Researcher: The target is a Myxococcota protein containing a co-chaperone DjlA N-terminal domain, with this sequence: MDGSLRLLIGACIYVAFADRELDREERRVLVELIDKRVALPPGTVDRFIVEVLTEMALEEPLEWLREAAQDANLEATRDALVCAVEEARSHGVHQIERERVREVADALGFDAGDADALLGARG

The starting nanobody, numbered sequentially, is: QVQLQESGGGLVQAGGSLRLSCAASGTLRNTEPGGWYRQAPGKEREFVAAIHDSFTRPYADSVKGRFTISRDNAKNTVYLQMNSLKPEDTAVYYCAVYWLADSQNISQGYWGQGTQVTVSS

Predicted structure:
Amino acid sequence: MDGSLRLLIGACIYVAFADRELDREERRVLVELIDKRVALPPGTVDRFIVEVLTEMALEEPLEWLREAAQDANLEATRDALVCAVEEARSHGVHQIERERVREVADALGFDAGDADALLGARG
Amino acid sequence: QVQLQESGGGLVQAGGSLRLSCAASGTLRNTEPGGWYRQAPGKEREFVAAIHDSFTRPYADSVKGRFTISRDNAKNTVYLQMNSLKPEDTAVYYCAVYWLADSQNISQGYWGQGTQVTVSS
Repeated sequence: MDGSLRLLIGACIYVAFADRELDREERRVLVELIDKRVALPPGTVDRFIVEVLTEMALEEPLEWLREAAQDANLEATRDALVCAVEEARSHGVHQIERERVREVADALGFDAGDADALLGARG
Repeated sequence: QVQLQESGGGLVQAGGSLRLSCAASGTLRNTEPGGWYRQAPGKEREFVAAIHDSFTRPYADSVKGRFTISRDNAKNTVYLQMNSLKPEDTAVYYCAVYWLADSQNISQGYWGQGTQVTVSS
């Protein structure tokens, strides 16, 4: 799993935990978001999601994101933020999803205004 | 609090099998993924396998088809069945668990102390 994909998955996972449940429907949403960005063999996306989830749970999640972003270029960090926004929208963007996206944006080196613009641009 | 007791490591000849166990004590909620990592001398710790109710049971490519992760919820125990062992499987194997503390956070994770697996050629 390359570093850009790892960062993208972590950003989306961080937002997904906003509602406390990572059930089968949430899994389907995460897999779909990742599949449309990268072509991977069947079952590989599930593996990567669980690997990143486990790593984040064993460390501090926002610090994990900051460390994952250290070697990422602007395109990779921007793609990760966009993916996090799309994840938030799958739930309807409530206050907690908005706050989680802002925290991701900060960890990736963006302003809260950048996060808010992406969240509000479509709705 | 969570306490982990790993067991089942040891010395085995190539082609042999071992079964690692990780018994967790304390209160764990559902979605308590059990996982195994390993670290060979001079290398970084690497993912081996994980188990989570909502996802498939992922394995590292190097162990796929040879290792099987399972869980016994009644015993709060996660198992790693290791078949067709190779010298490159030699490492300290660490059990990892985590639990969700609240809606705002991924739960704290816990590492076991590790159990040595040595595979002789």

How does it sit?

Modeller: Mostly against the target's helices. CDR2 meets target L22, R27, R47 and V50, CDR3 reaches from F17 to A57, and framework residues touch E51, T54 and L58. All structures and effects on binding here are computed predictions, not measurements.

Researcher: What about P58→T with S107→P? Binder P58, in CDR2, rests on target R47 and V50, while S107 in CDR3 grazes A57.

Modeller: Predicted binding is reduced. No reliable pose emerges, so contacts cannot show which substitution is responsible. Neither is kept.

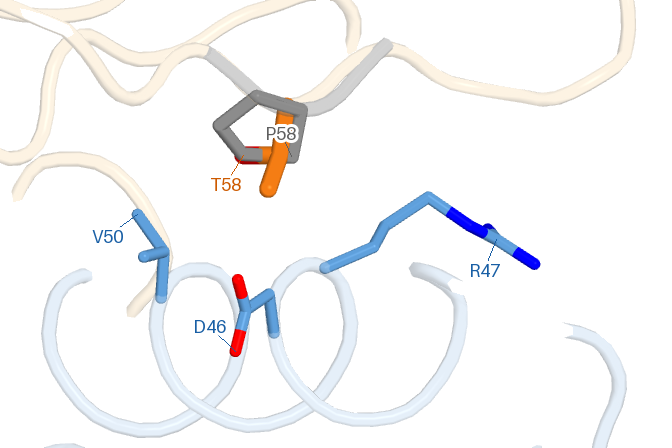
P58→T laid onto the earlier pose near D46, R47 and V50, with the old side chain gray, the new orange and target residues blue. In every panel, a dashed line is a polar contact in that particular model; the text follows the consensus of the predictions, so the two can differ.

Researcher: And P33→I with I106→F? P33 in CDR1 has no stable contact, and I106 in CDR3 touches target F17, M56, A57 and P61.

Modeller: This is a better predicted binder, and both carry forward. I33 reaches target V50 and L53, while F106 adds I13, Y14 and L53, though binder D61 loses its salt bridge to R47. Either substitution could help by covering more hydrophobic surface.

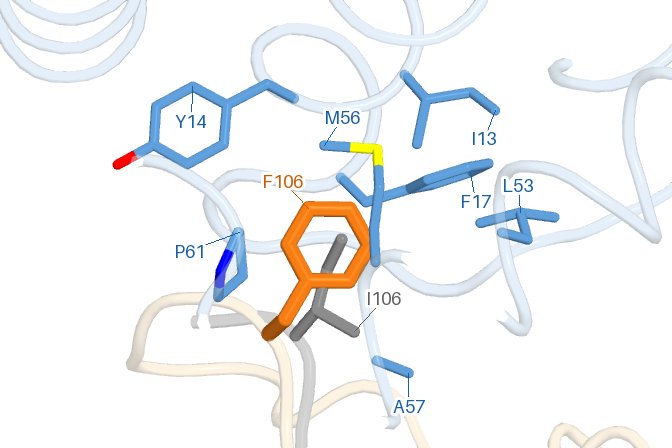
I106→F among target I13, Y14, F17, L53, M56 and P61.

Researcher: What of T56→V with P58→T? T56 in CDR2 hydrogen-bonds to target D46 through backbone and side chain, and P58 lies against R47 and V50.

Modeller: It is predicted to bind far worse than the best design so far, with no dependable pose. Valine lacks threonine's hydroxyl and threonine lacks proline's rigidity, so either might unsettle CDR2.

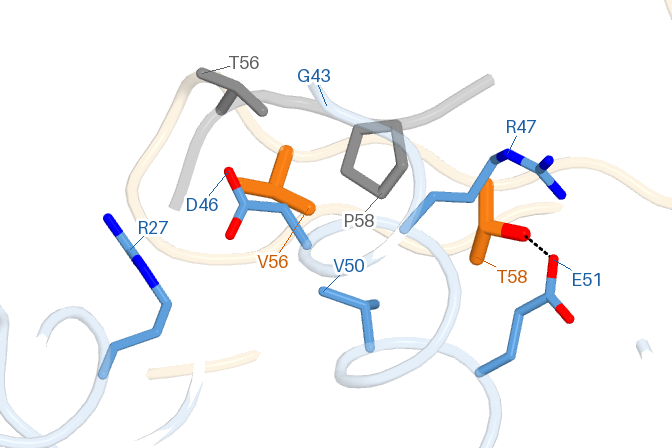
T56→V and P58→T near target D46, R47 and V50.

Researcher: Suppose S107→P comes alone, replacing the serine that brushes target A57.

Modeller: Predicted binding is greatly improved, and the proline stays. It packs against target F17, while binder L100 and the backbones of A101 and Q104 gain contacts with R20. Proline may hold CDR3 in a suitable shape. That casts suspicion on P58→T in their earlier pairing.

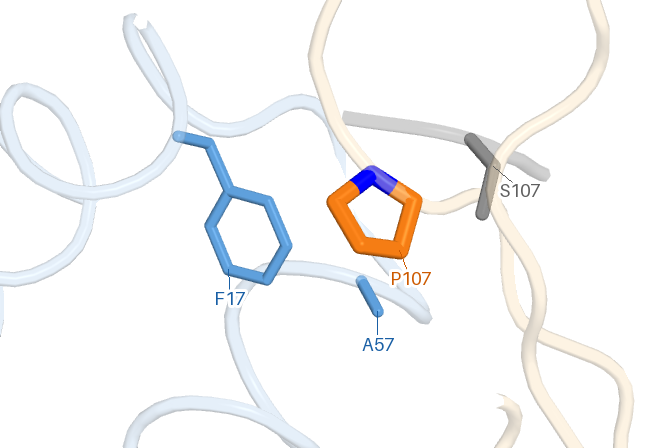
S107→P beside target F17 and A57.

Researcher: How does F106→R fare? The ring sits among target I13, Y14, F17, L53, M56, A57 and P61.

Modeller: It is predicted to bind more weakly, so F106 remains. Arginine hydrogen-bonds to target Y14 and forms a salt bridge with E103, but approaches the like-charged R100. Those polar gains probably cannot repay the lost hydrophobic packing.

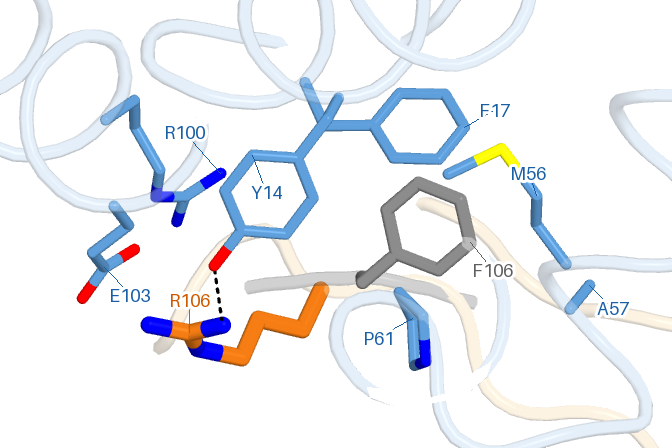
F106→R near target Y14, F17, R100 and E103.

Researcher: Take Y98→L with N105→M, both in CDR3. Y98 touches target L53, T54 and A57, and N105's backbone hydrogen-bonds to target R100.

Modeller: The pair is predicted to bind more tightly and joins the best design so far. L98 keeps the same partners, while M105 retains the backbone bond and adds target R20 and I96. Leucine may fit the helix better, or methionine's packing may help; their effects cannot be separated.

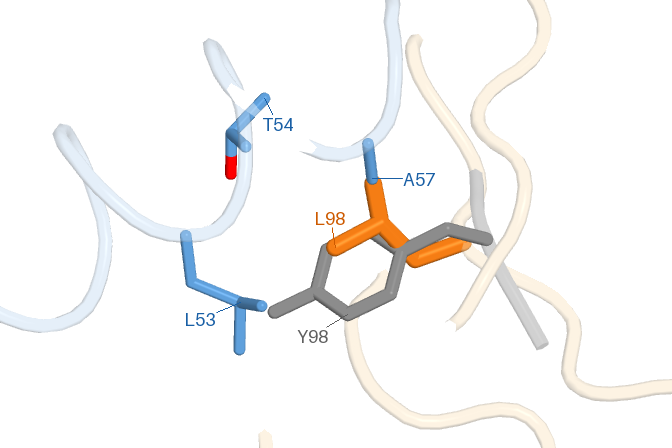
Y98→L against target L53, T54 and A57.

Researcher: What about S54→N with L100→M? S54 in CDR2 hydrogen-bonds to the backbones of target L22 and R24, and L100 in CDR3 leans on R20.

Modeller: Predicted binding is essentially unchanged, and neither is adopted. N54 keeps only the L22 hydrogen bond, while M100 adds contact with target F17. Both may be tolerated, or a loss and a gain may cancel.

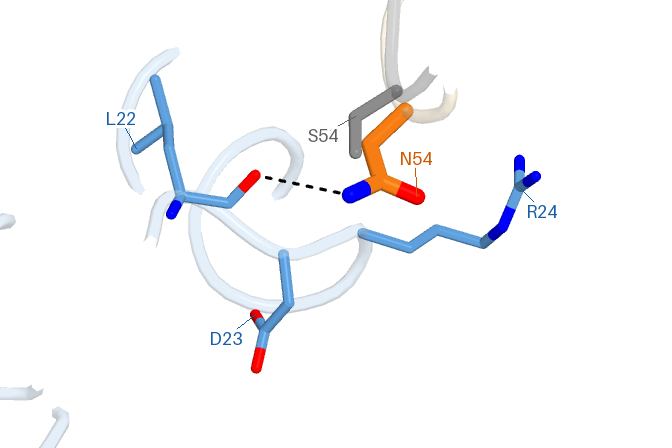
S54→N beside target L22, D23 and R24.

Researcher: And G109→V? This CDR3 glycine makes a backbone-to-backbone hydrogen bond with target A57.

Modeller: It is predicted to bind about as well, so glycine stays. Valine gives up that bond and packs on target T54, A57 and L58, plausibly an even trade.

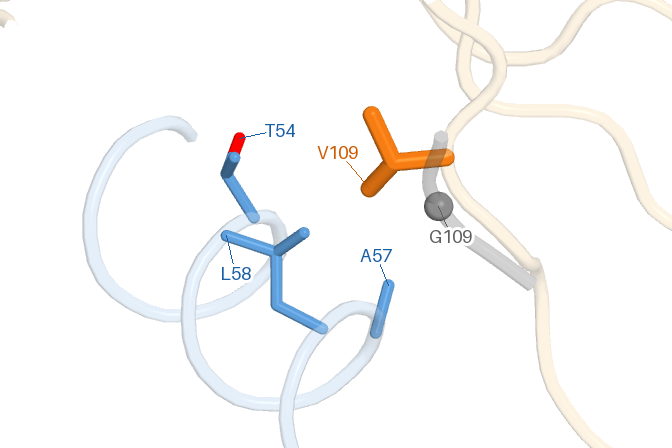
G109→V beside target T54, A57 and L58.

Researcher: Consider I33→L with M105→G. I33 touches target V50 and L53; M105 touches R20 and I96 and bonds through its backbone to R100.

Modeller: Predicted binding is improved, and both are retained. L33 touches only V50, G105 keeps just the backbone bond, and binder H52 gains contact with target L22. The thinner packing does not explain the gain, though it suggests methionine's side chain is dispensable.

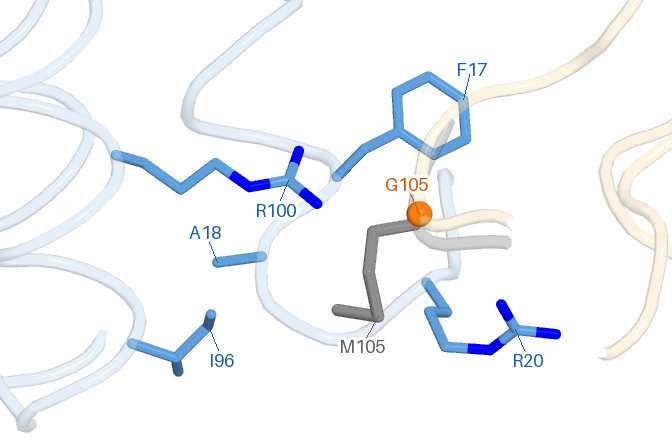
M105→G near target R20, I96 and R100.

Researcher: What happens with T56→V and L100→Y? T56 has its two hydrogen bonds to target D46, and L100 rests on R20.

Modeller: This is a much poorer predicted binder. V56 keeps only the backbone bond, Y100 moves onto target F17, and binder A101 and Q104 lose their bonds to R20. Either the missing hydroxyl or the bulky ring could be costly.

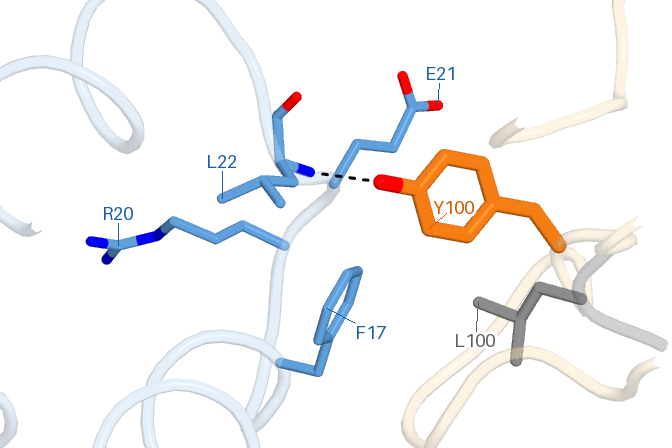
L100→Y near target F17, R20 and E21.

Researcher: How about E32→H with P58→T? E32 in CDR1 has no lasting contact, and P58 now lies against target D46 and R47.

Modeller: Predicted binding is sharply reduced. H32 skims target E21, T58 keeps proline's partners, and binder H52 loses L22. Such small contact changes leave the size of the drop unexplained.

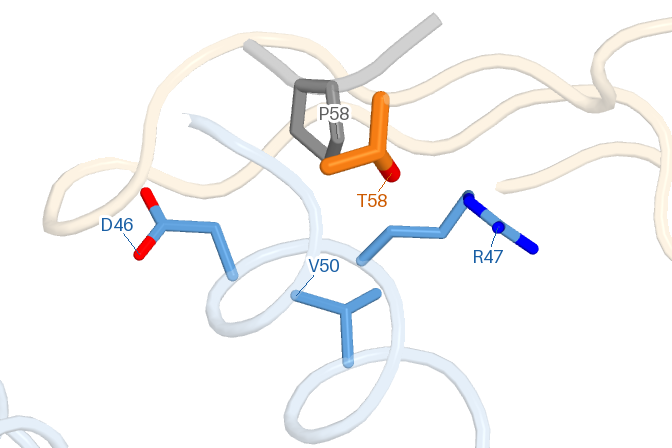
P58→T near target D46, R47 and V50.

Researcher: And E32→H by itself, at that position without a stable partner?

Modeller: It is predicted to bind worse, though less severely than the pair, suggesting P58→T adds harm of its own. H32 makes no stable contact, and binder H52 again loses target L22. The effect may be indirect, through charge or loop shape.

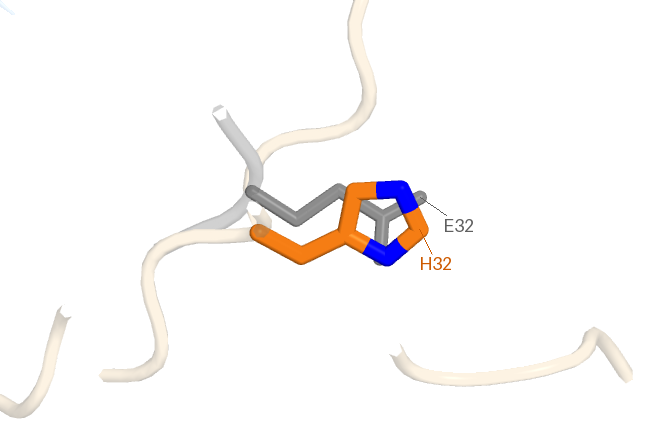
E32→H, with no target residue close enough to draw.

Researcher: What about H52→F with L100→Y? H52 in CDR2 touches target L22, and L100 touches R20.

Modeller: The design is predicted to bind far more weakly. F52 shifts to target R27, D46, I49 and V50, while binder S54 loses its bond to L22. Y100 touches R20 and E21 and hydrogen-bonds to R20's backbone. The rings may disturb the fit despite their new contacts.

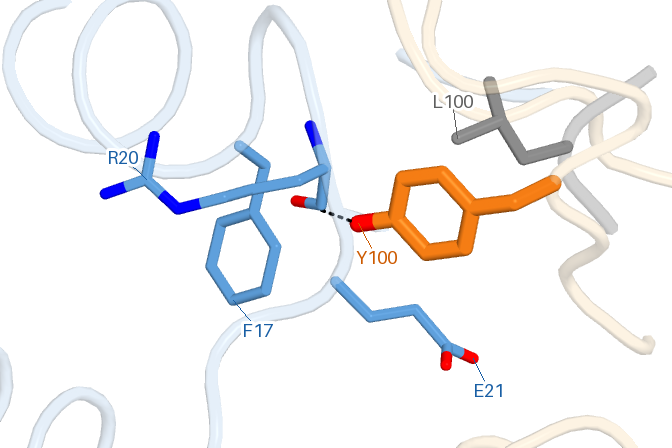
L100→Y near target F17, R20 and E21.

Researcher: And L33→I with L100→Y, where the leucines touch target V50 and R20 respectively?

Modeller: Predicted binding is greatly reduced. I33 adds target L53, Y100 lies on F17 and E21, and the bonds from binder A101 and Q104 to R20 disappear. Tyrosine is the likelier cause, since every design carrying it falls steeply, but it never appears alone.

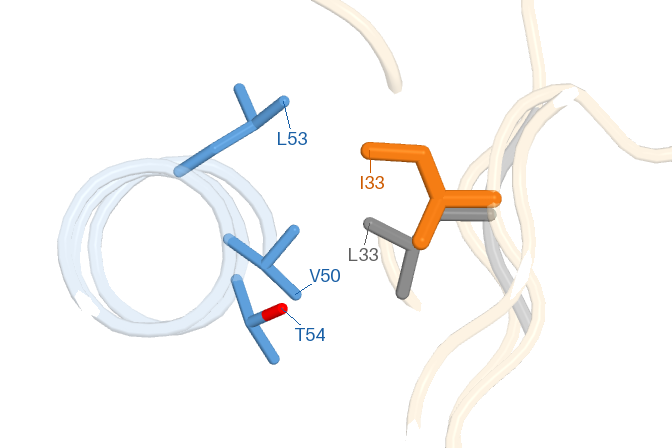
L33→I near target V50, L53 and T54.

Researcher: What does G109→L do in place of the glycine bonded to target A57's backbone?

Modeller: It makes a far poorer predicted binder. Leucine loses that bond and touches target T54, A57 and L58, as valine does, while binder F47, H52 and L98 each lose a contact. Perhaps there is room for valine, but the longer leucine nudges the binder out of place.

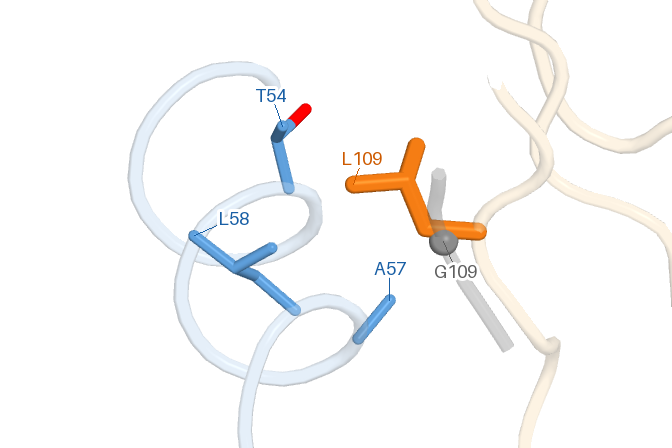
G109→L beside target T54, A57 and L58.

Researcher: Which design is best overall?

Modeller: The one carrying P33→L, Y98→L, N105→G, I106→F and S107→P. It has a confidently modelled interface and is predicted to bind far better than the start. Its sequence is: QVQLQESGGGLVQAGGSLRLSCAASGTLRNTELGGWYRQAPGKEREFVAAIHDSFTRPYADSVKGRFTISRDNAKNTVYLQMNSLKPEDTAVYYCAVLWLADSQGFPQGYWGQGTQVTVSS

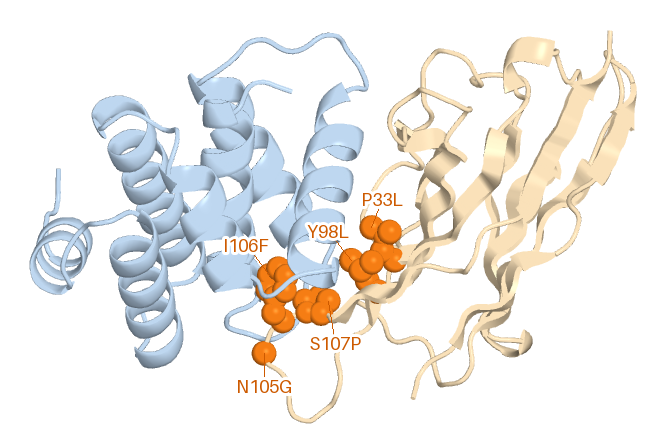
The final complex, with the target pale blue, the binder pale orange and side chains that differ from the start as orange spheres.

Researcher: So what does this target want from a binder?

Modeller: The predictions favor a large hydrophobic side chain at binder position 106, among target I13, Y14, F17 and L53. Proline at 107 beside F17 is the clearest single gain. The best design also has leucines at 33, 98 and 100, and glycine at 105, with CDR3's backbone bonding to target R20, A57 and R100.

In CDR2, the predictions favor keeping P58 and, less certainly, H52 and T56's hydroxyl toward target D46. Binder S54 bonds to the target's L22–R24 loop, and F55 packs between that loop and V50. They disfavor arginine at binder 106, leucine at 109, histidine at 32 and probably tyrosine at 100. Extra contacts do not reliably improve predicted binding, especially when existing hydrogen bonds are lost.